The surface that this nanobody must grip poses a mixed chemical problem. Lysines and an aspartate lie beside methionine, leucine and aromatic side chains, on a patch built largely from helices and a loop. A binder has to cover the greasy parts while leaving the charged and polar groups with partners or access to water.

The target is an ApeI dehydratase-like domain-containing protein from Desulfobacterales, and the sequence shown may be just one domain of it.

Target sequence: MQEINKSMYDLSESPEGNITARFIFPPDFSGFKGHFPGRPVLPGVCKIQAVIAMIEKWHKKNVCLMEISMAKFFAPVCDNQEIIISSGKLDKVSDGTKIRASVTSGGKKIAELQLKLSVR

Starting nanobody (VHH): QVQLVESGGGLVQAGGSLRLSCAASGRTDDILVMGWFRQAPGKEREIVGAIYWGVGSAYYADSVRGRVTISRDYAQNTVYLQMNSLKPEDTAVYYCAAGDTPFSSAITKPEKYEYWGQGTQVTVSS

Co-folded model of the target and the binder:
Amino acid sequence: MQEINKSMYDLSESPEGNITARFIFPPDFSGFKGHFPGRPVLPGVCKIQAVIAMIEKWHKKNVCLMEISMAKFFAPVCDNQEIIISSGKLDKVSDGTKIRASVTSGGKKIAELQLKLSVR
Amino acid sequence: QVQLVESGGGLVQAGGSLRLSCAASGRTDDILVMGWFRQAPGKEREIVGAIYWGVGSAYYADSVRGRVTISRDYAQNTVYLQMNSLKPEDTAVYYCAAGDTPFSSAITKPEKYEYWGQGTQVTVSS
Repeated sequence: MQEINKSMYDLSESPEGNITARFIFPPDFSGFKGHFPGRPVLPGVCKIQAVIAMIEKWHKKNVCLMEISMAKFFAPVCDNQEIIISSGKLDKVSDGTKIRASVTSGGKKIAELQLKLSVR
Repeated sequence: QVQLVESGGGLVQAGGSLRLSCAASGRTDDILVMGWFRQAPGKEREIVGAIYWGVGSAYYADSVRGRVTISRDYAQNTVYLQMNSLKPEDTAVYYCAAGDTPFSSAITKPEKYEYWGQGTQVTVSS
């Protein structure tokens, strides 16, 4: 989680009230290790972790992943490729919040996620 | 417990150049943003520019855009401010600052930075 935070920048709120941030993962990011030799591709789990890291930083709270209700991955993400993550906010419900998130790069869809998150 | 030490200030003629350095030490793992601020006599502290530590992307204030460059040496925990085409109005104490708030709305605000150096004087003579 700490390493992912270093890849995050321009954290802000959209006019629609969503949380947005940009990410660039450097070639030595640990998530590329073994995935794949000669062609770094960001694992799908790292995209989910990035959404969670963004939400944690926005709310200044630790967050647990309770459920992945949907995860669709449309395109790979390489090292040094900028992505934009957009997600909903945590609500006030104590028993977990369903969050929709999207990952895009250069206007193209990279991933769509539905997660259930709780505050620790 | 992060300590920031600026260096490289001094007296320079108008049109000249100067490179400031800021070395960070201590528990630097949580630093996400480093900023350069300046304060001229009788004025409030203002942003010069900031860098997102991990990604290397930088923001520059309009008053200095095109004349300054922020870079970092990640291995030595050091950020640099290269200033070119210096003007007398650039005379100020320059401060290095560090924080953990990667918000675009926060990187220009001094109150959003937790750690500060003691400053280095830059004087630009006509």

Residues are numbered sequentially along each chain, not by an antibody scheme, and the binder's three recognition loops are CDR1, CDR2 and CDR3. All structures and binding effects described here are computed predictions, not measurements.

In the starting model, the binder's CDR1 meets target Q2, N5 and K6, while CDR2 rests against target S7 and Y9. CDR3 forms backbone hydrogen bonds with target D10 and L11 and also touches M8 and the helical residues K57 and W58. Each round tests a mutation on the current lead, the best design so far.

## Round 1: position 100 in CDR3

What happens when D100→T replaces an acidic side chain with a neutral, branched one?

The variant is predicted to bind worse, and the starting design remains the current lead. Binder D100 makes a hydrogen bond to target K57 that involves backbone. With threonine, the model cannot place the nanobody with confidence, so the new contacts are unknown. Aspartate may help shape the loop or provide a favorable charge near the lysine, but both ideas are inferences.

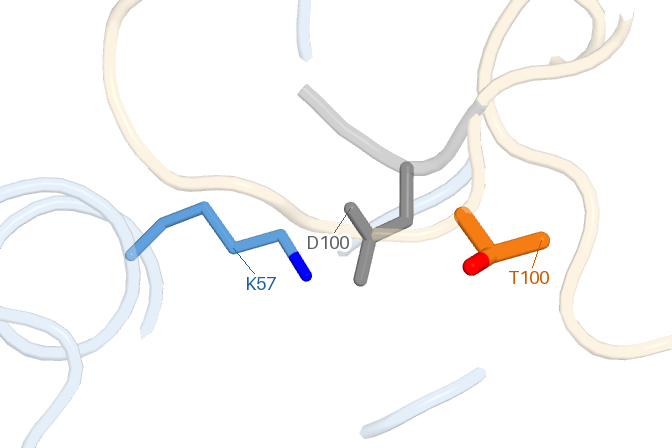
D100→T near target K57, with the variant laid onto the earlier design's pose; in the close-ups, the old side chain is gray, the new one orange and target residues blue. Throughout, dashed lines are the polar contacts of just the one model drawn; the description keeps to bonds found in a majority of the models.

## Round 2: position 101 in CDR3

How does the design respond to T101→S, which removes a methyl group?

It ranks higher, and the serine variant becomes the current lead. Neither residue keeps a steady contact with the target, so the contacts do not explain the gain. Serine lacks threonine's branch next to the backbone and might let CDR3 settle more comfortably.

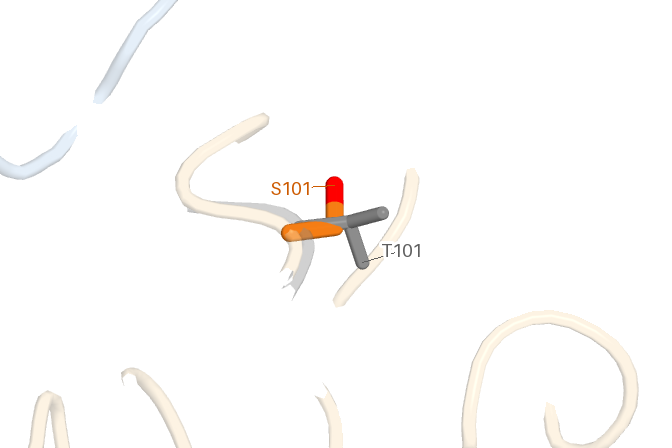
T101→S, with no target residue close enough to be drawn.

## Round 3: position 104 in CDR3

What does S104→R do by putting a long, positively charged side chain in place of a small polar one?

This mutation is predicted to improve binding and is carried forward. Binder S104 lies against target D10 and pairs its backbone with that of L11. Arginine keeps these interactions, adds a salt bridge to D10, and reaches target S12 for both packing and a hydrogen bond.

Elsewhere, binder L32 loses contact with target N5, and a close approach of like charges, binder K112 and target K60, disappears. A larger polar side chain plausibly suits the surroundings of D10, but the gain cannot be assigned to any single contact.

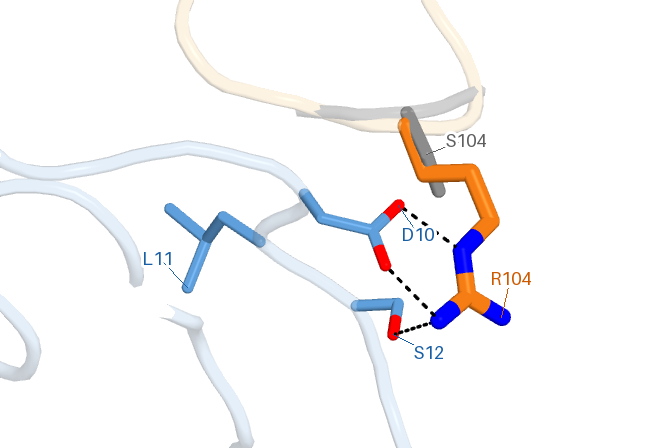
S104→R with target D10, L11 and S12.

## Round 4: position 55 in CDR2

What is the effect of V55→I, which adds one carbon to a hydrophobic side chain?

By the model, the variant is far less likely to bind, so valine stays. Both residues nestle against target S7, Y9 and I24. Nearby, binder S57 loses its contact with Y9, while in CDR1, binder D30 gains a hydrogen bond to target Q2. These shifts hardly account for so large a drop. The space may fit valine closely enough that extra bulk disturbs CDR2.

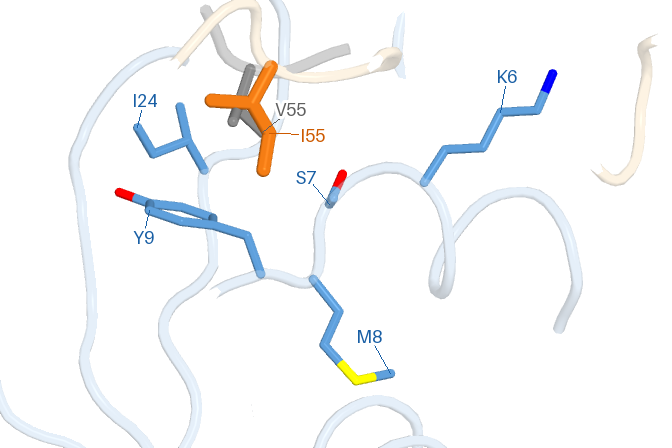
V55→I with target K6, S7, M8, Y9 and I24.

## Round 5: position 57 in CDR2

How does S57→R fare, lengthening a side chain that faces the target's Y9?

The arginine variant is predicted to bind better and takes over as the current lead. Serine touches only target Y9, whereas arginine also lies against I24 and forms a salt bridge with target E82. In CDR1, the contacts of binder D30 with target Q2 and binder L32 with target N5 return.

Arginine has a hydrocarbon stem that can cover an aromatic ring and a charged tip that can reach an acid. Either could contribute, and this round does not separate them.

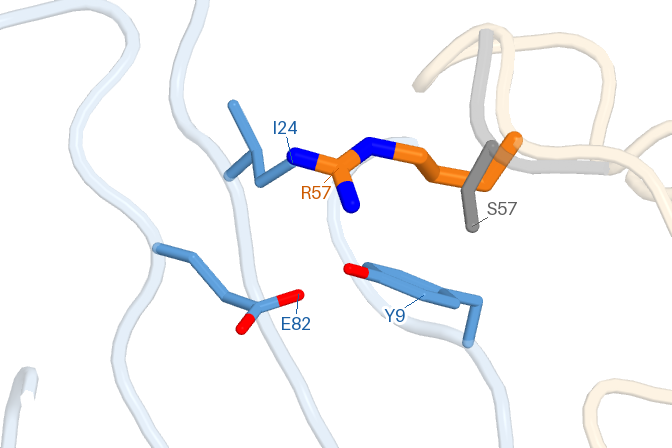
S57→R with target Y9, I24 and E82.

## Round 6: position 29 in CDR1

What follows from D29→K, a charge reversal beside a target lysine?

Predicted binding is about the same, and the current lead keeps its aspartate. Either residue makes the backbone hydrogen bond to target K6, although the variant loses the contacts of binder D30 with target Q2 and binder L32 with target N5. Every amino acid offers a backbone carbonyl, which may be why side-chain charge matters so little here.

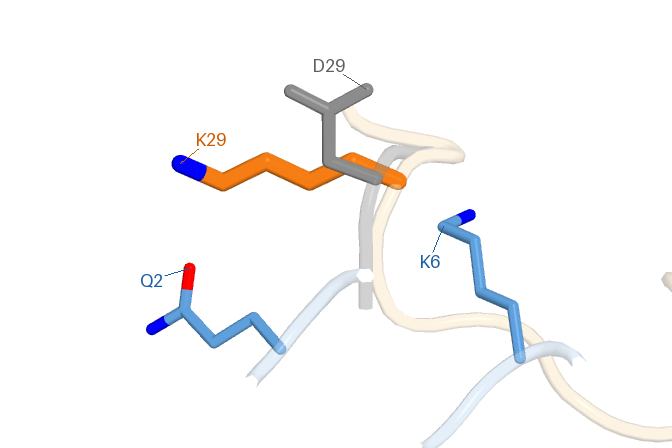
D29→K with target Q2 and K6.

## Round 7: position 102 in CDR3

What does P102→E bring by placing an acid near the target's K57?

It is predicted to impair binding severely and is dropped. Binder P102 sits against target M8, L11 and K57, with backbone hydrogen bonds to D10 and L11. Glutamate preserves those bonds, still touches K57 and forms a salt bridge with it, but gives up the packing on M8 and L11. CDR1 also loosens, as binder D29, D30 and L32 lose their links to target K6, Q2 and N5, respectively.

The likely lesson is that a salt bridge cannot make up for a compact, nonpolar ring that both fills this space and restrains the loop.

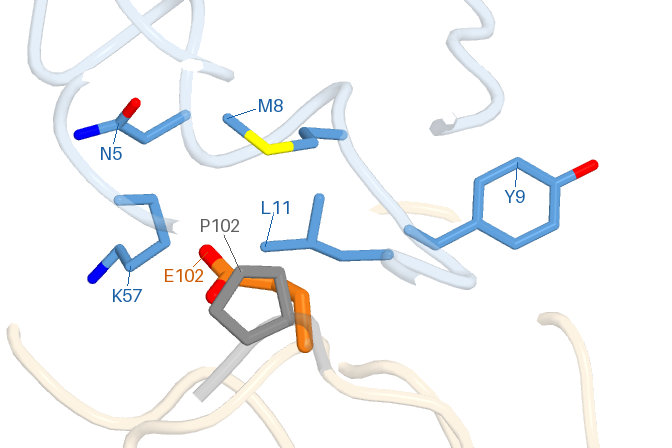
P102→E with target N5, M8, Y9, L11 and K57.

## Round 8: position 55 in CDR2

How does V55→L compare, with its branch one carbon farther from the backbone?

Leucine ranks lower than valine and is not kept. It touches the same target residues, S7, Y9 and I24, but binder R57 comes away from I24 and sits close to target R22, a like charge. The contacts of binder D30 with target Q2 and binder L32 with target N5 are lost too. Since both isoleucine and leucine fall short, the simplest inference is that this spot has little room beyond valine.

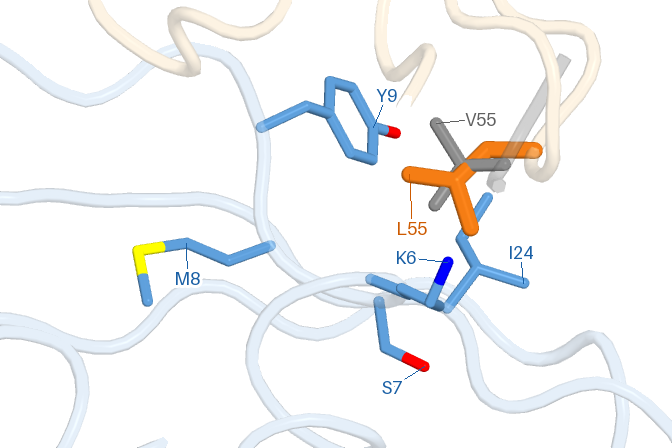
V55→L with target K6, S7, M8, Y9 and I24.

## Round 9: position 104 in CDR3

What happens when R104→N exchanges the positive charge for a shorter, neutral amide?

The two designs rank about equally, so arginine stays. Asparagine retains the packing on target D10 and the backbone pairing with L11, but loses the salt bridge and all contact with S12. Binder Y52 gains a hydrogen bond to target D10, while binder R57 loses touch with target I24.

The salt bridge therefore looks dispensable. Y52 may compensate for it, or a polar side chain larger than serine may be enough.

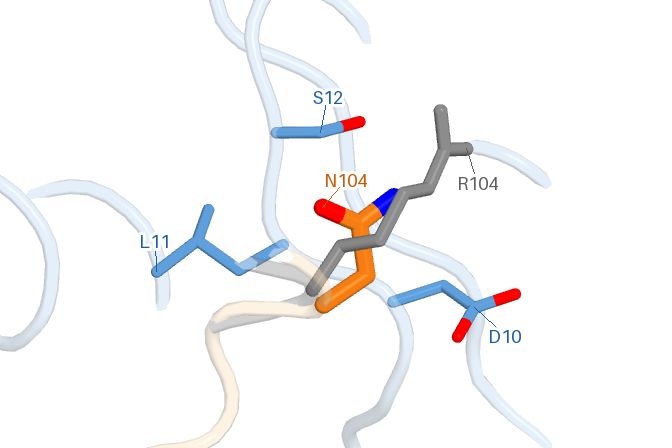
R104→N with target D10, L11 and S12.

## Round 10: position 103 in CDR3

What is the result of F103→I, which trades an aromatic ring for a smaller, branched hydrocarbon?

The design is far more likely to bind, by the model, and becomes the current lead. Binder F103 touches target L11, K57 and W58, whereas isoleucine touches only L11 and W58.

The interface adjusts around it. Binder I31 gains a backbone hydrogen bond to target K6, binder L32 reaches target K57, and binder Y52 hydrogen-bonds to the backbone of target D10. Meanwhile, binder R57 loses target I24 and its salt bridge to E82, and binder P102 loses its backbone bond to target D10. Isoleucine may cover the hydrophobic patch with less crowding, allowing the other loops to seat better.

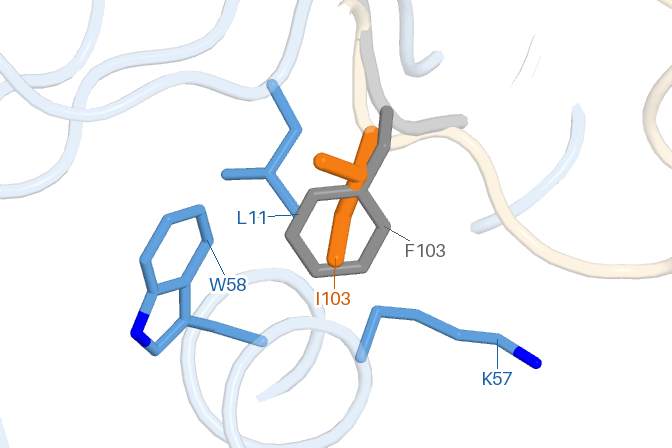
F103→I with target L11, K57 and W58.

## Round 11: position 57 in CDR2

How does R57→M perform, keeping a long side chain but removing its charge?

The model finds it about as likely to bind, and the current lead is unchanged. By this stage, binder R57 rests only on target Y9, and methionine does the same. In this setting, a long side chain that covers the ring seems sufficient, with or without a charge.

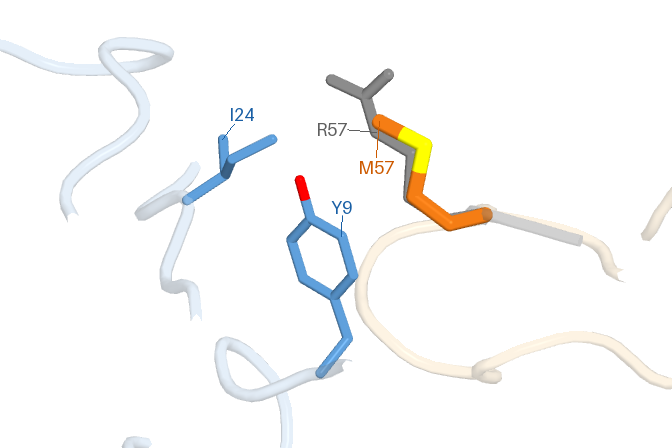
R57→M with target Y9 and I24.

## Round 12: position 32 in CDR1

What does L32→I do by rearranging a side chain without changing its size?

It has little effect on predicted binding, and leucine is retained. Binder L32 lies against target N5, K6 and K57, while isoleucine keeps only N5. The lost lysine contacts apparently cost little when a hydrophobic group of similar volume remains.

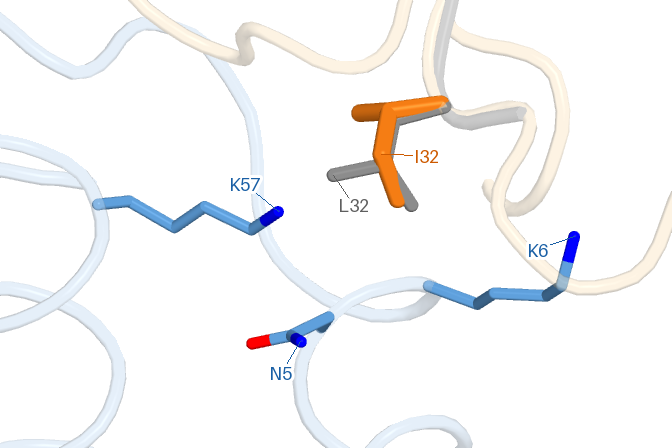
L32→I with target N5, K6 and K57.

## Round 13: position 29 in CDR1

How does the design take D29→E, which extends the acid by one carbon?

Its rank is essentially unchanged, so aspartate stays. The backbone hydrogen bond to target K6 persists. Aspartate, lysine and glutamate all perform similarly, suggesting that this position contributes mainly through its backbone.

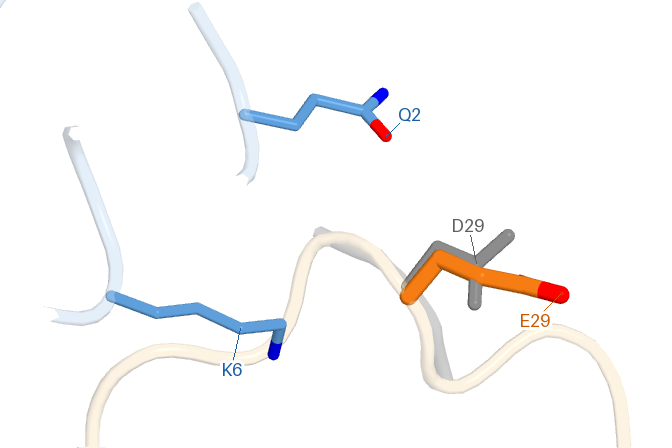
D29→E with target Q2 and K6.

## Round 14: position 102 in CDR3

What comes of P102→S, which replaces the ring with a small polar side chain?

The variant is predicted to bind much worse, and proline remains. Serine keeps the contact with target M8 and the backbone pairing with L11, but no longer packs against L11 or K57. Binder I31 also loses its backbone hydrogen bond to target K6.

Both serine and glutamate sacrifice packing on L11 and free the backbone from proline's constraint. Either loss could underlie the large penalties.

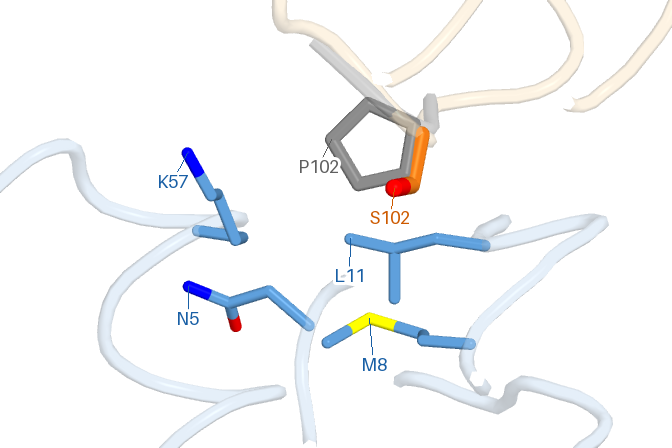
P102→S with target N5, M8, L11 and K57.

## Round 15: position 32 in CDR1

What is the effect of L32→F, which introduces a broad aromatic ring?

This design ranks far lower and is set aside. Phenylalanine touches target N5 and K57 but not K6. Binder D29 and I31 lose their backbone hydrogen bonds to K6, and binder D30 loses its bond to target Q2. Isoleucine also lacks the K6 packing without a clear penalty, so the more probable cause is that the bulky ring displaces CDR1 from the helix.

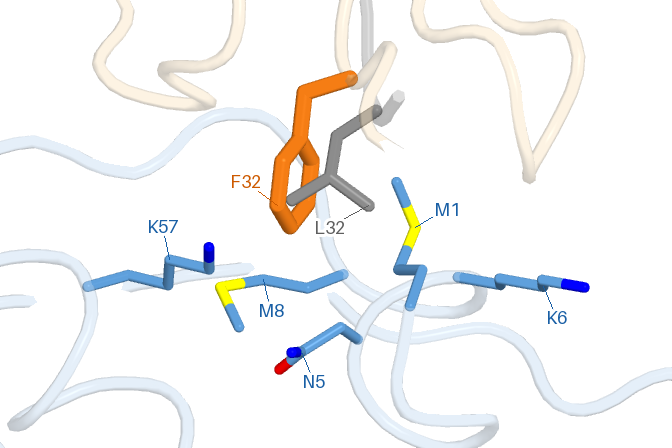
L32→F with target M1, N5, K6, M8 and K57.

## Round 16: position 32 in CDR1

How does L32→S fare, making the side chain small and polar?

The mutation is predicted to impair binding, so the current lead keeps leucine. Serine loses target N5 and K6 and only grazes K57. Binder Y52 gains packing against target D10, which evidently does not compensate. Together, the variants suggest that this position needs a medium-sized hydrophobic side chain, with serine filling too little space and phenylalanine too much.

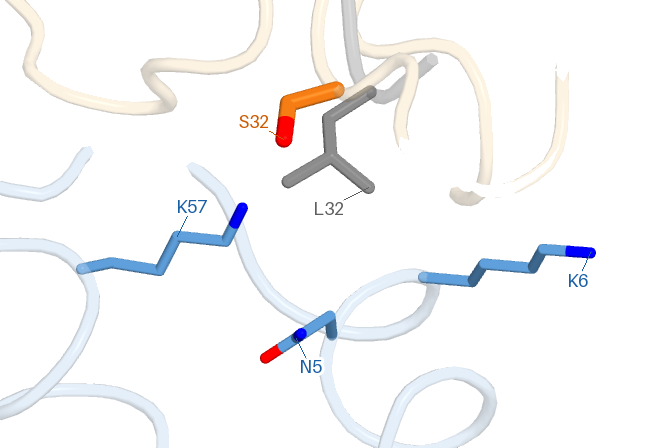
L32→S with target N5, K6 and K57.

## The resulting design

The best design overall carries S57→R/T101→S/F103→I/S104→R. It is predicted to bind far better than the starting nanobody, and its interface is modelled with confidence.

Final sequence: QVQLVESGGGLVQAGGSLRLSCAASGRTDDILVMGWFRQAPGKEREIVGAIYWGVGRAYYADSVRGRVTISRDYAQNTVYLQMNSLKPEDTAVYYCAAGDSPIRSAITKPEKYEYWGQGTQVTVSS

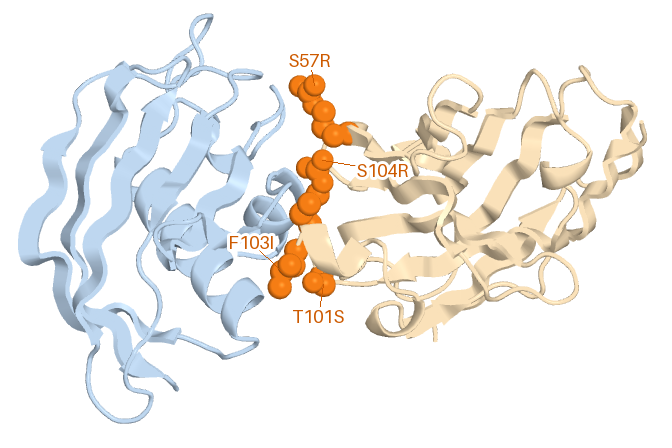
The whole final complex, with the target pale blue, the binder pale orange and the side chains that differ from the start as orange spheres.

## What the target wants from a binder

The predictions favor a closely fitted CDR3. Binder P102 sits against target M8, L11 and K57, and I103 covers target L11 and W58, where it does much better than phenylalanine. The backbones of binder positions 102 and 104 pair with target L11. Position 104 accepts arginine or asparagine beside target D10, aspartate is preferred to threonine at 100, and serine is preferred to threonine at 101.

In CDR2, the model favors valine at 55, against target S7 and Y9, and a long side chain such as arginine or methionine at 57. Binder Y52 also contacts Y9 and the backbone of target D10, though it is never varied. In CDR1, leucine or isoleucine suits position 32, alongside the hydrogen bonds from binder positions 29 to 31 to target Q2 and K6. The side chain at 29 appears fairly free to vary.

The changes to avoid are extra bulk at 55, an aromatic ring or a small polar residue at 32, and a polar or charged replacement for P102. Across these predictions, the size and shape of the nonpolar side chains matter more consistently than added salt bridges.